The target is a thiol-disulfide isomerase from Cyanophyceae.

Target sequence: MSIFDRKSQPPSSHQSPNQEVLDYLAKQEMETYVLRLYVASNSLRSMRAIQRIQKLCEERLPGRYELEIVDIYQDPERLEQDQVFAVPTLIKQLPPPLQRLIGDMTDMDKLISCLDI

Starting binder sequence: MSIWQKSFIKNTEKMIELLRAGNFSEEEKEIFRKTHKKLVKRYAGYLSEKAMRKPIEDFYKTVN

The predicted pose of the binder on its target:
Amino acid sequence: MSIFDRKSQPPSSHQSPNQEVLDYLAKQEMETYVLRLYVASNSLRSMRAIQRIQKLCEERLPGRYELEIVDIYQDPERLEQDQVFAVPTLIKQLPPPLQRLIGDMTDMDKLISCLDI
Amino acid sequence: MSIWQKSFIKNTEKMIELLRAGNFSEEEKEIFRKTHKKLVKRYAGYLSEKAMRKPIEDFYKTVN
Repeated sequence: MSIFDRKSQPPSSHQSPNQEVLDYLAKQEMETYVLRLYVASNSLRSMRAIQRIQKLCEERLPGRYELEIVDIYQDPERLEQDQVFAVPTLIKQLPPPLQRLIGDMTDMDKLISCLDI
Repeated sequence: MSIWQKSFIKNTEKMIELLRAGNFSEEEKEIFRKTHKKLVKRYAGYLSEKAMRKPIEDFYKTVN
């Protein structure tokens, strides 16, 4: 029984501690996602995008993510470095590859597929 | 040190810790080798061979 699975599992014959480790490796659960969400403060679109991404991370990546909210008025140098030209924009920096998603963060299937979560 | 190098080292060290804490057959160790090769491939566009050399050496010293 994996320590990450709080729901009951069907009975199975002969689980081993080694199999739990191998399953953990196969699911790549050891990697932490590092995400940045570029927003403009005082924007309702930005506040909703923040809420959507926070919910998605807690549902799909519990305990395995770091989310930074970058306000373009507070740190404009970050926009040039990451070539962000619209807000909201979500950047996945880890794990590789680097990915960028632009928009309101409303298409959950696209987010899940592009972030590989 | 870059965010990619720190992450590559951290992930490699986690695999080493799992290997040291367990007792794996040669077939099971091959799964570790395949997983680490995938990790190396994923980071190769972001890290030089020199940056990856020490963690790779430590991994193979442990799994072999």

Every structure described here is a computed model, and every gain, loss or lack of change in binding is a prediction rather than a measurement.

## Position 3

I3, in the binder's first helix, rests against Q93 and L94 on a strand of the target. What happens when I3W puts a much larger side chain there?

The variant is predicted to bind far more weakly, and the starting design remains the current lead. No reliable bound arrangement emerges, so there are no new contacts to inspect. The rigid indole ring may be too bulky for the space that isoleucine fills.

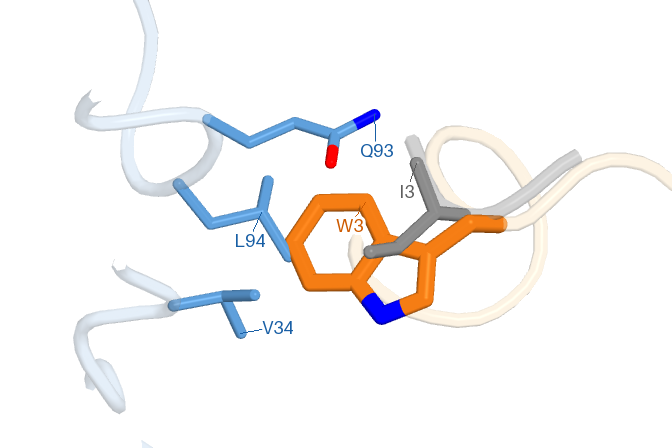
I3W, with the variant laid onto the earlier design's pose, shows the old side chain in gray, the new one in orange and target residues V34, Q93 and L94 in blue. Dashes in these pictures mark polar contacts in a single prediction; the text goes by what most predictions agree on, which may be fewer bonds.

## Position 4

Next door, the binder's W4 forms a hydrogen bond to the backbone of the target's Q93. How does the smaller aromatic ring of W4Y fare?

This variant is predicted to bind more tightly and becomes the current lead. The hydrogen bond is gone, but Y4 lies against the target's Q93, L94 and P96. Aromatic rings pair well with leucine and proline, and this broader contact probably outweighs the lost bond.

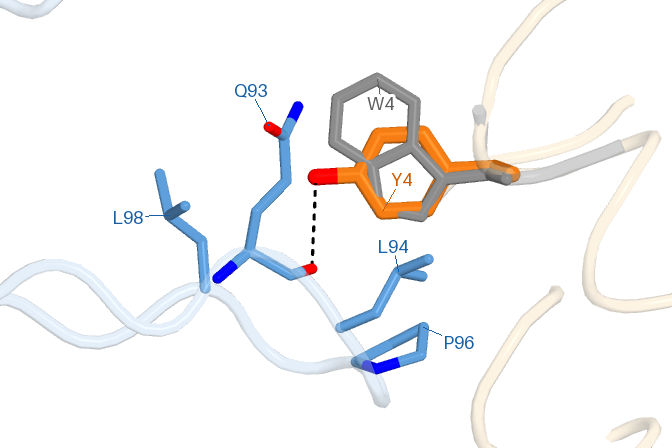
W4Y is shown with target residues Q93, L94, P96 and L98.

## Position 50

K50, in the binder's third helix, has no lasting contact with the target. Does reversing its charge with K50E matter?

Predicted binding is essentially unchanged, and the mutation is not kept. E50 also stays clear of the target, which likely explains why either charge is tolerated.

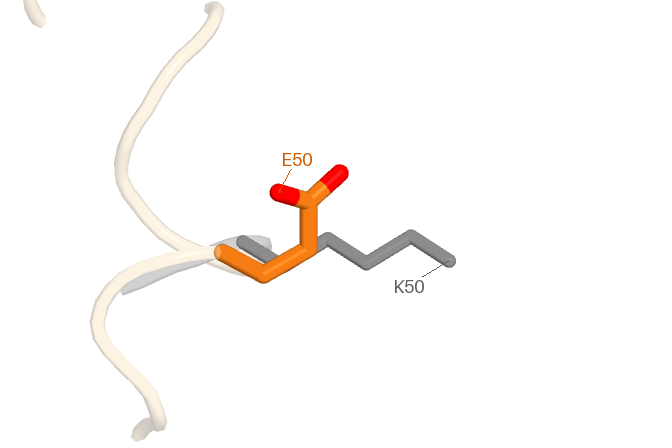
K50E is shown with no target residue near enough to draw.

## Position 43

Y43, in the binder's second helix, leans on P96 in a target loop. What does Y43H, with its smaller ring, do here?

The variant is predicted to bind more weakly, so Y43 stays. H43 still meets P96, so the contacts alone do not explain the loss. Histidine is more polar and may simply cover the proline less well.

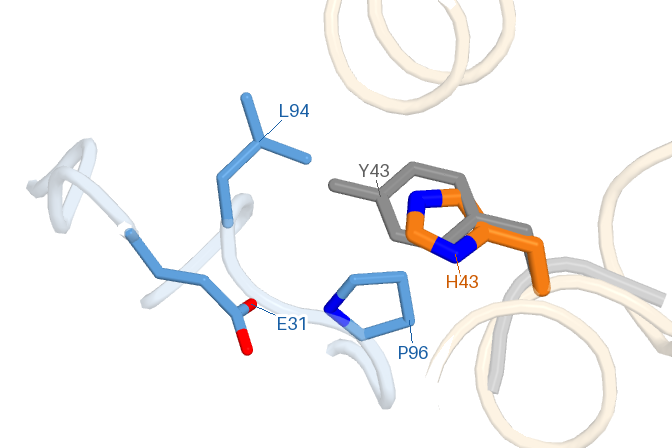
Y43H appears beside target residues E31, L94 and P96.

## Position 7

The binder's S7, in the first helix, touches the target's L94. How does S7V, which swaps the hydroxyl for a branched hydrocarbon, affect binding?

Binding is predicted to be much weaker, and the current lead stands. V7 still touches L94, while the binder's R42 and Y43 gain contacts with the target's P96 and L94, respectively. None of that accounts for the drop. Perhaps space is tight, making even valine an awkward fit.

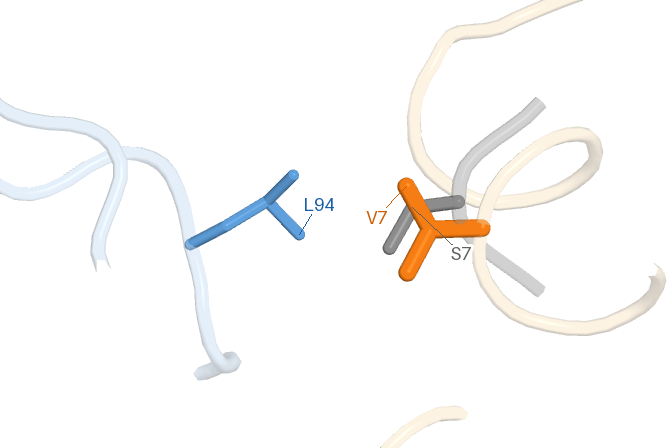
S7V is shown next to the target's L94.

## Positions 28 and 43

In the binder's second helix, E28 hydrogen-bonds to the target's N18 and lies against N18 and L22, while Y43 meets the target's P96. What follows from combining E28L and Y43A?

The pair is predicted to bind far more weakly and is dropped. The model finds no convincing placement for the binder. Leucine cannot make the side-chain hydrogen bond and alanine offers proline little surface, so either mutation could be responsible.

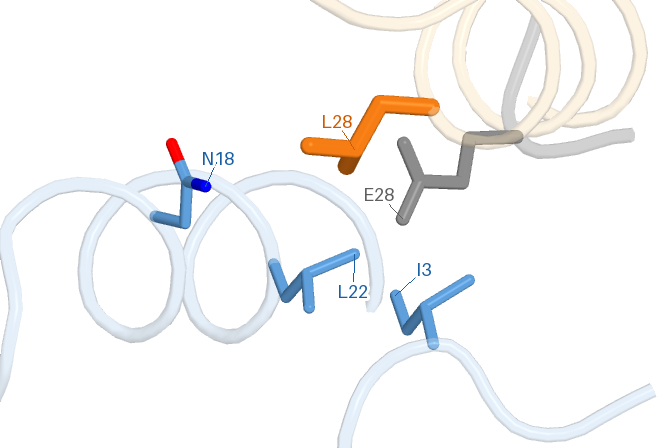
E28L is shown with the target's I3, N18 and L22.

## Positions 24 and 43

F24, in the loop after the binder's first helix, sits against N18 and V21 of a target helix, and Y43 touches the target's P96. How does the binder respond when F24L and Y43V make both residues aliphatic?

Much weaker binding is predicted, and neither mutation is carried forward. The bound position is too uncertain for contacts to be read. Flat rings may suit these sites better than smaller branched groups, though the two effects cannot be separated.

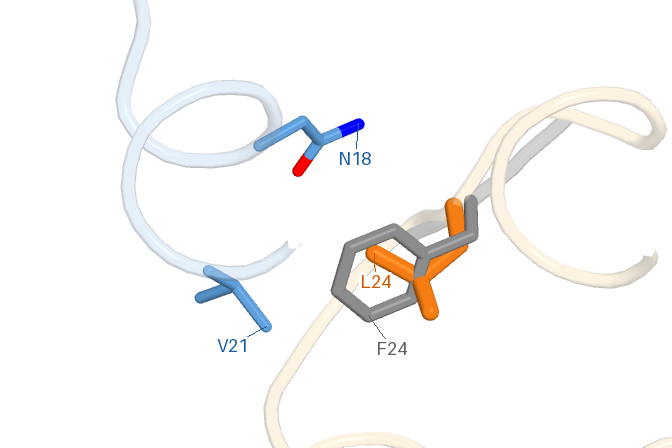
F24L is shown with target residues N18 and V21, with the variant laid onto the earlier design's pose.

## Position 19

L19, in the binder's first helix, makes no persistent contact with the target. What comes of enlarging it with L19F?

The variant is predicted to bind about as tightly as the current lead, which stays in place. F19 does not engage the target either, so its extra surface presumably goes unused. The binder's Y4 loses touch with the target's Q93, at no evident cost.

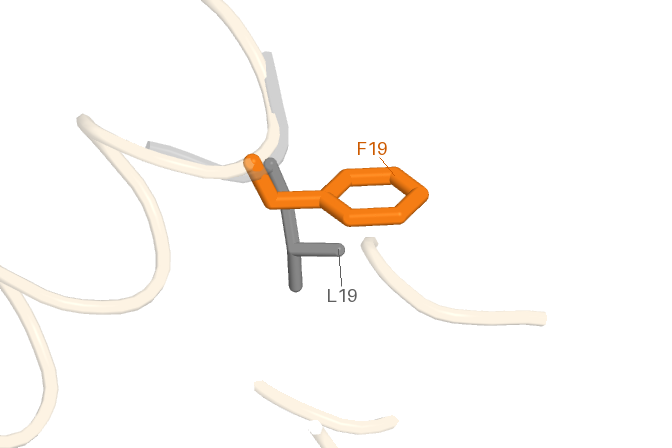
L19F is shown with no target residue close enough to include.

## Positions 7 and 28

The binder's S7 touches the target's L94, and its E28 contacts the target's L22 and hydrogen-bonds to N18. What is the effect of S7Q with E28R, two longer polar side chains?

This combination is predicted to bind much more weakly and is set aside. Q7 still reaches L94, but R28 loses N18 and only grazes L22. The binder's M15 and T35 both let go of the target's L25, although its N11 and R42 pick up the target's M30 and P96. Losing the hold on the target helix is a plausible cause, but crowding at position 7 could also contribute.

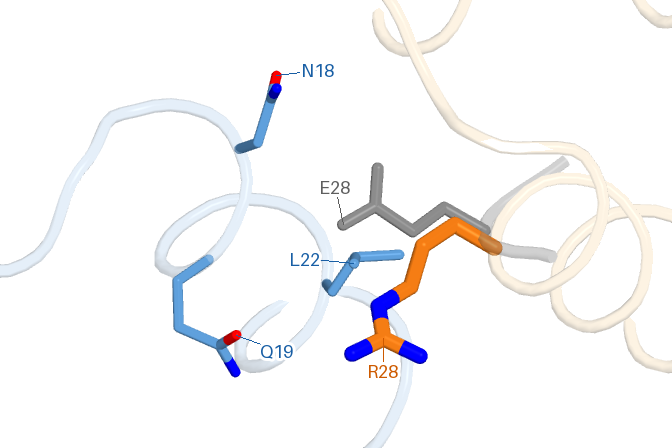
E28R appears with target residues N18, Q19 and L22.

## Position 31

I31, in the binder's second helix, nestles against the target's L22. Does the more flexible side chain of I31M make a difference?

The prediction is for about the same binding, and I31 is retained. M31 keeps the L22 contact, and the binder's F32 additionally reaches the target's V21. Either hydrophobic side chain seems able to cover this leucine.

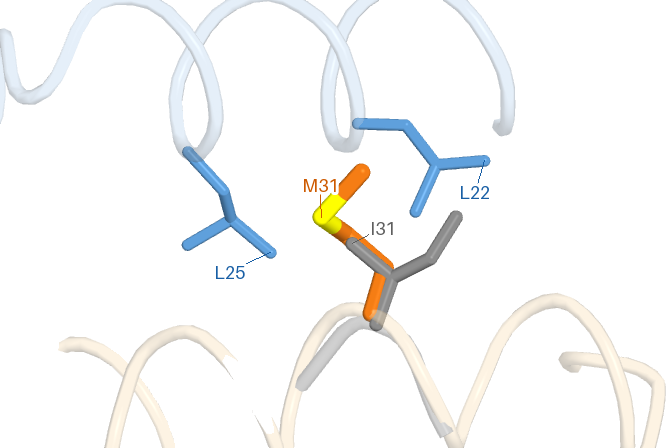
I31M is shown with target residues L22 and L25.

## Positions 23 and 46

Both residues lie in binder loops. N23 hydrogen-bonds through its backbone to the target's N18, while Y46 lies along the target's P96, P97 and L98 and hydrogen-bonds to the L98 backbone. How do the conservative mutations N23Q and Y46F fare together?

The variant is predicted to bind more weakly, leaving the current lead unchanged. Q23 preserves the backbone bond, and the binder's R42 gains a contact with P96. F46 keeps both prolines but loses L98, hydrogen bond included. The missing tyrosine hydroxyl is the likelier cause, although neither mutation is tested alone.

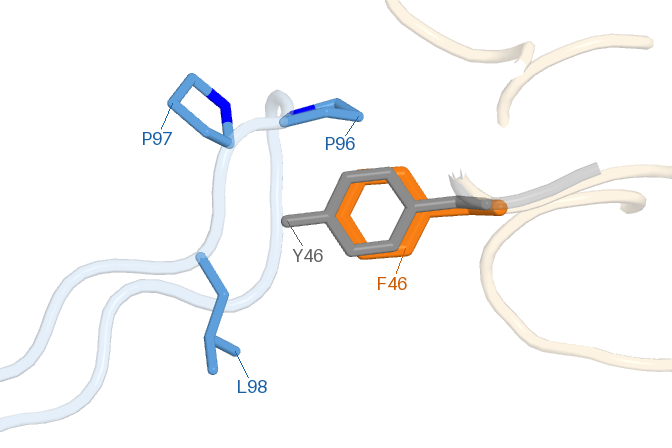
Y46F is shown beside target residues P96, P97 and L98.

## Positions 7 and 39

The binder's S7 meets the target's L94, and L39, in its second helix, only brushes the target's E31. What happens with S7I and L39N together?

Predicted binding is far weaker, and both mutations are discarded. The binder shifts: I7 now lies against the target's T32 and E66, and N39 has no stable partner. The binder's I3 leaves the target's Q93 and L94 for V34, and its Y4 leaves P96. New polar contacts, including a salt bridge from the binder's K10 to E66, apparently do not compensate. Extra bulk at position 7 would fit the earlier results, but L39N may share the blame.

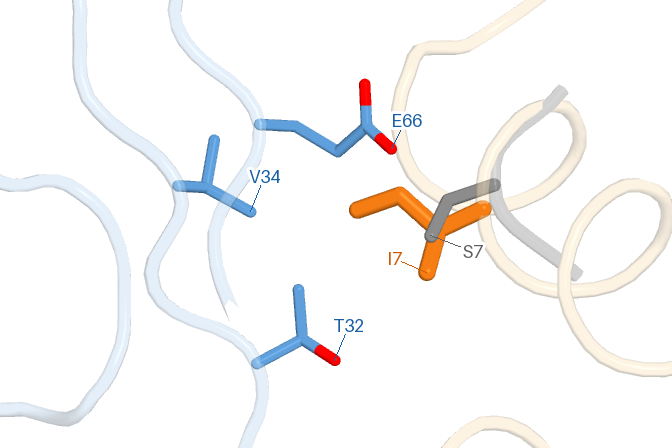
S7I is shown with target residues T32, V34 and E66, with the old binder laid onto the new pose.

## Position 24

The ring of the binder's F24 covers the target's N18 and V21. What does a small, negatively charged side chain do there in F24D?

The variant is predicted to bind much more weakly, so F24 stays. D24 makes no lasting contact, and the binder's N23 and E28 both lose their hydrogen bonds to N18. At the other end, the binder's Y4 loses the target's Q93 and its R42 gains P96. Aspartate is a poor partner for valine, and the ring probably also holds the neighboring polar groups in position.

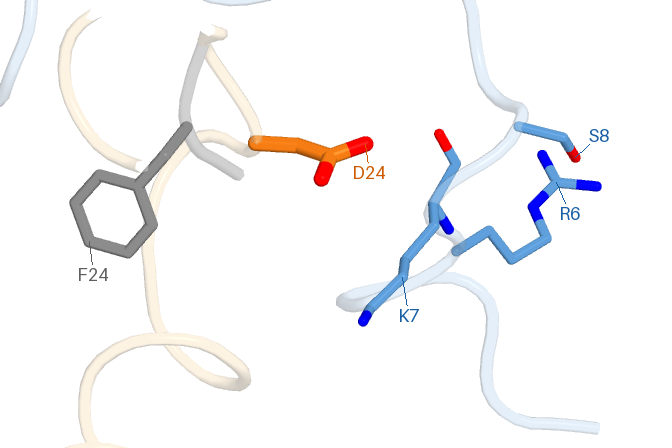
F24D is shown with target residues R6, K7 and S8, with the old binder laid onto the new pose.

## Position 64

N64, the binder's last residue, has no regular contact with the target. Does lengthening it with N64Q affect binding?

No appreciable change is predicted, and the current lead is kept. Q64 likewise finds no partner, so a similar amide here probably has little to influence.

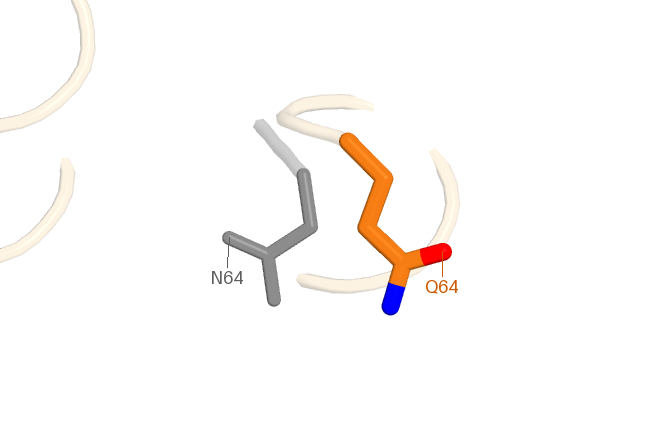
N64Q is shown with no target residue within drawing range.

## Positions 15 and 42

M15, in the binder's first helix, touches the target's L25 and M30, and R42, in the second, forms a salt bridge with the target's E31. What results from pairing M15I with R42S?

The pair is predicted to bind more tightly, and this variant becomes the current lead. I15 keeps only M30, while S42 gives up the salt bridge and just skims the target's P96. The binder's N11, K14 and K38 gain contacts with the target's E31, M30 and Q28, respectively, though its Y4 loses Q93. Shorter side chains may let the binder settle closer to this target loop, but neither mutation can be credited alone.

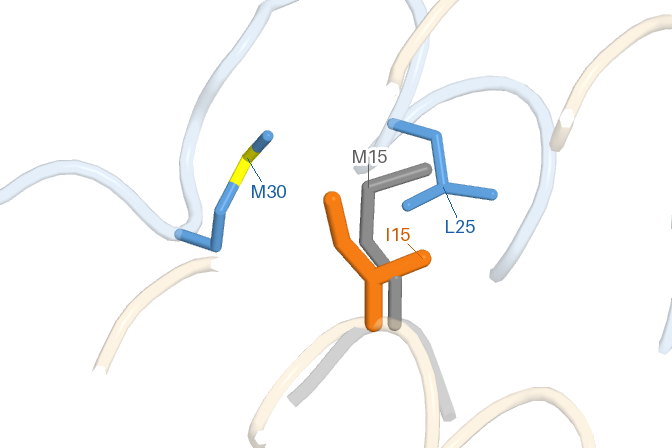
M15I appears with target residues L25 and M30.

## Positions 18 and 32

The binder's L18, in the first helix, contacts the target's V21 and Y24, and its F32, in the second, contacts the target's L22 and L25. What happens when L18F and F32L swap their side chains?

Weaker binding is predicted, and the swap is not adopted. F18 adds L25 to its contacts, while L32 retains only L22. The binder's I15 also reaches L25, and its N11 and Y43 hydrogen-bond to the target's E31, but its K38 loses the target's Q28. These contacts offer no clear explanation. The original arrangement may simply fit the target helix more snugly.

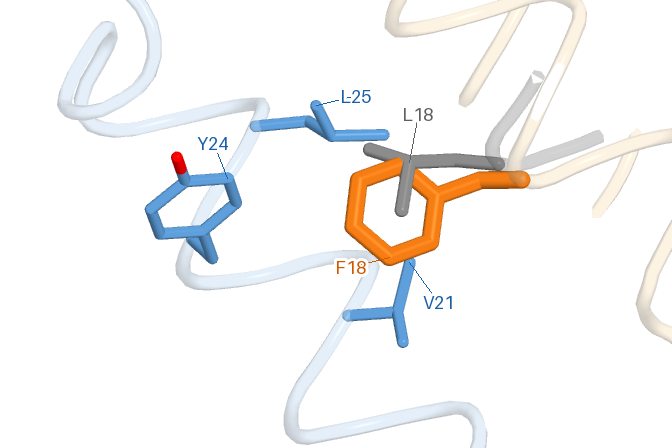
L18F is shown with target residues V21, Y24 and L25.

## The overall best design

The best design carries W4Y, M15I and R42S. It is predicted to bind far more tightly than the starting binder, and its interface is modelled with confidence.

Final binder sequence: MSIYQKSFIKNTEKIIELLRAGNFSEEEKEIFRKTHKKLVKSYAGYLSEKAMRKPIEDFYKTVN

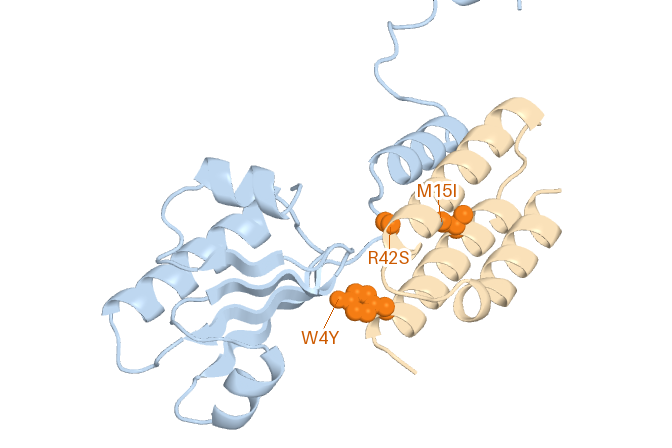
The whole final complex is shown with the target in pale blue, the binder in pale orange and the side chains that differ from the start as orange spheres.

## What this target wants

Along the target's strand and proline loop, from Q93 to L98, the predictions favor isoleucine at binder position 3, a small serine at 7 and tyrosines at 4, 43 and 46. Y46 supplies both a ring for the prolines and a hydroxyl for the backbone. Tryptophan at 3 and every replacement tried at 7 or 43 appear in variants predicted to bind more weakly, though several of these carry a second mutation.

On the target helix, from N18 to L25, the predictions favor hydrophobic cover from the binder's L18, F24, F32 and either isoleucine or methionine at 31, with E28 and the backbone of N23 hydrogen-bonding to the target's N18. They argue against aspartate at 24 and, less directly, against replacing E28 or swapping the side chains at 18 and 32.

Around the target's M30 and E31, they favor the binder's I15 and S42 as a pair, even at the price of a salt bridge. The mutations tried at binder positions 19, 50 and 64, which lie off the interface, make little predicted difference.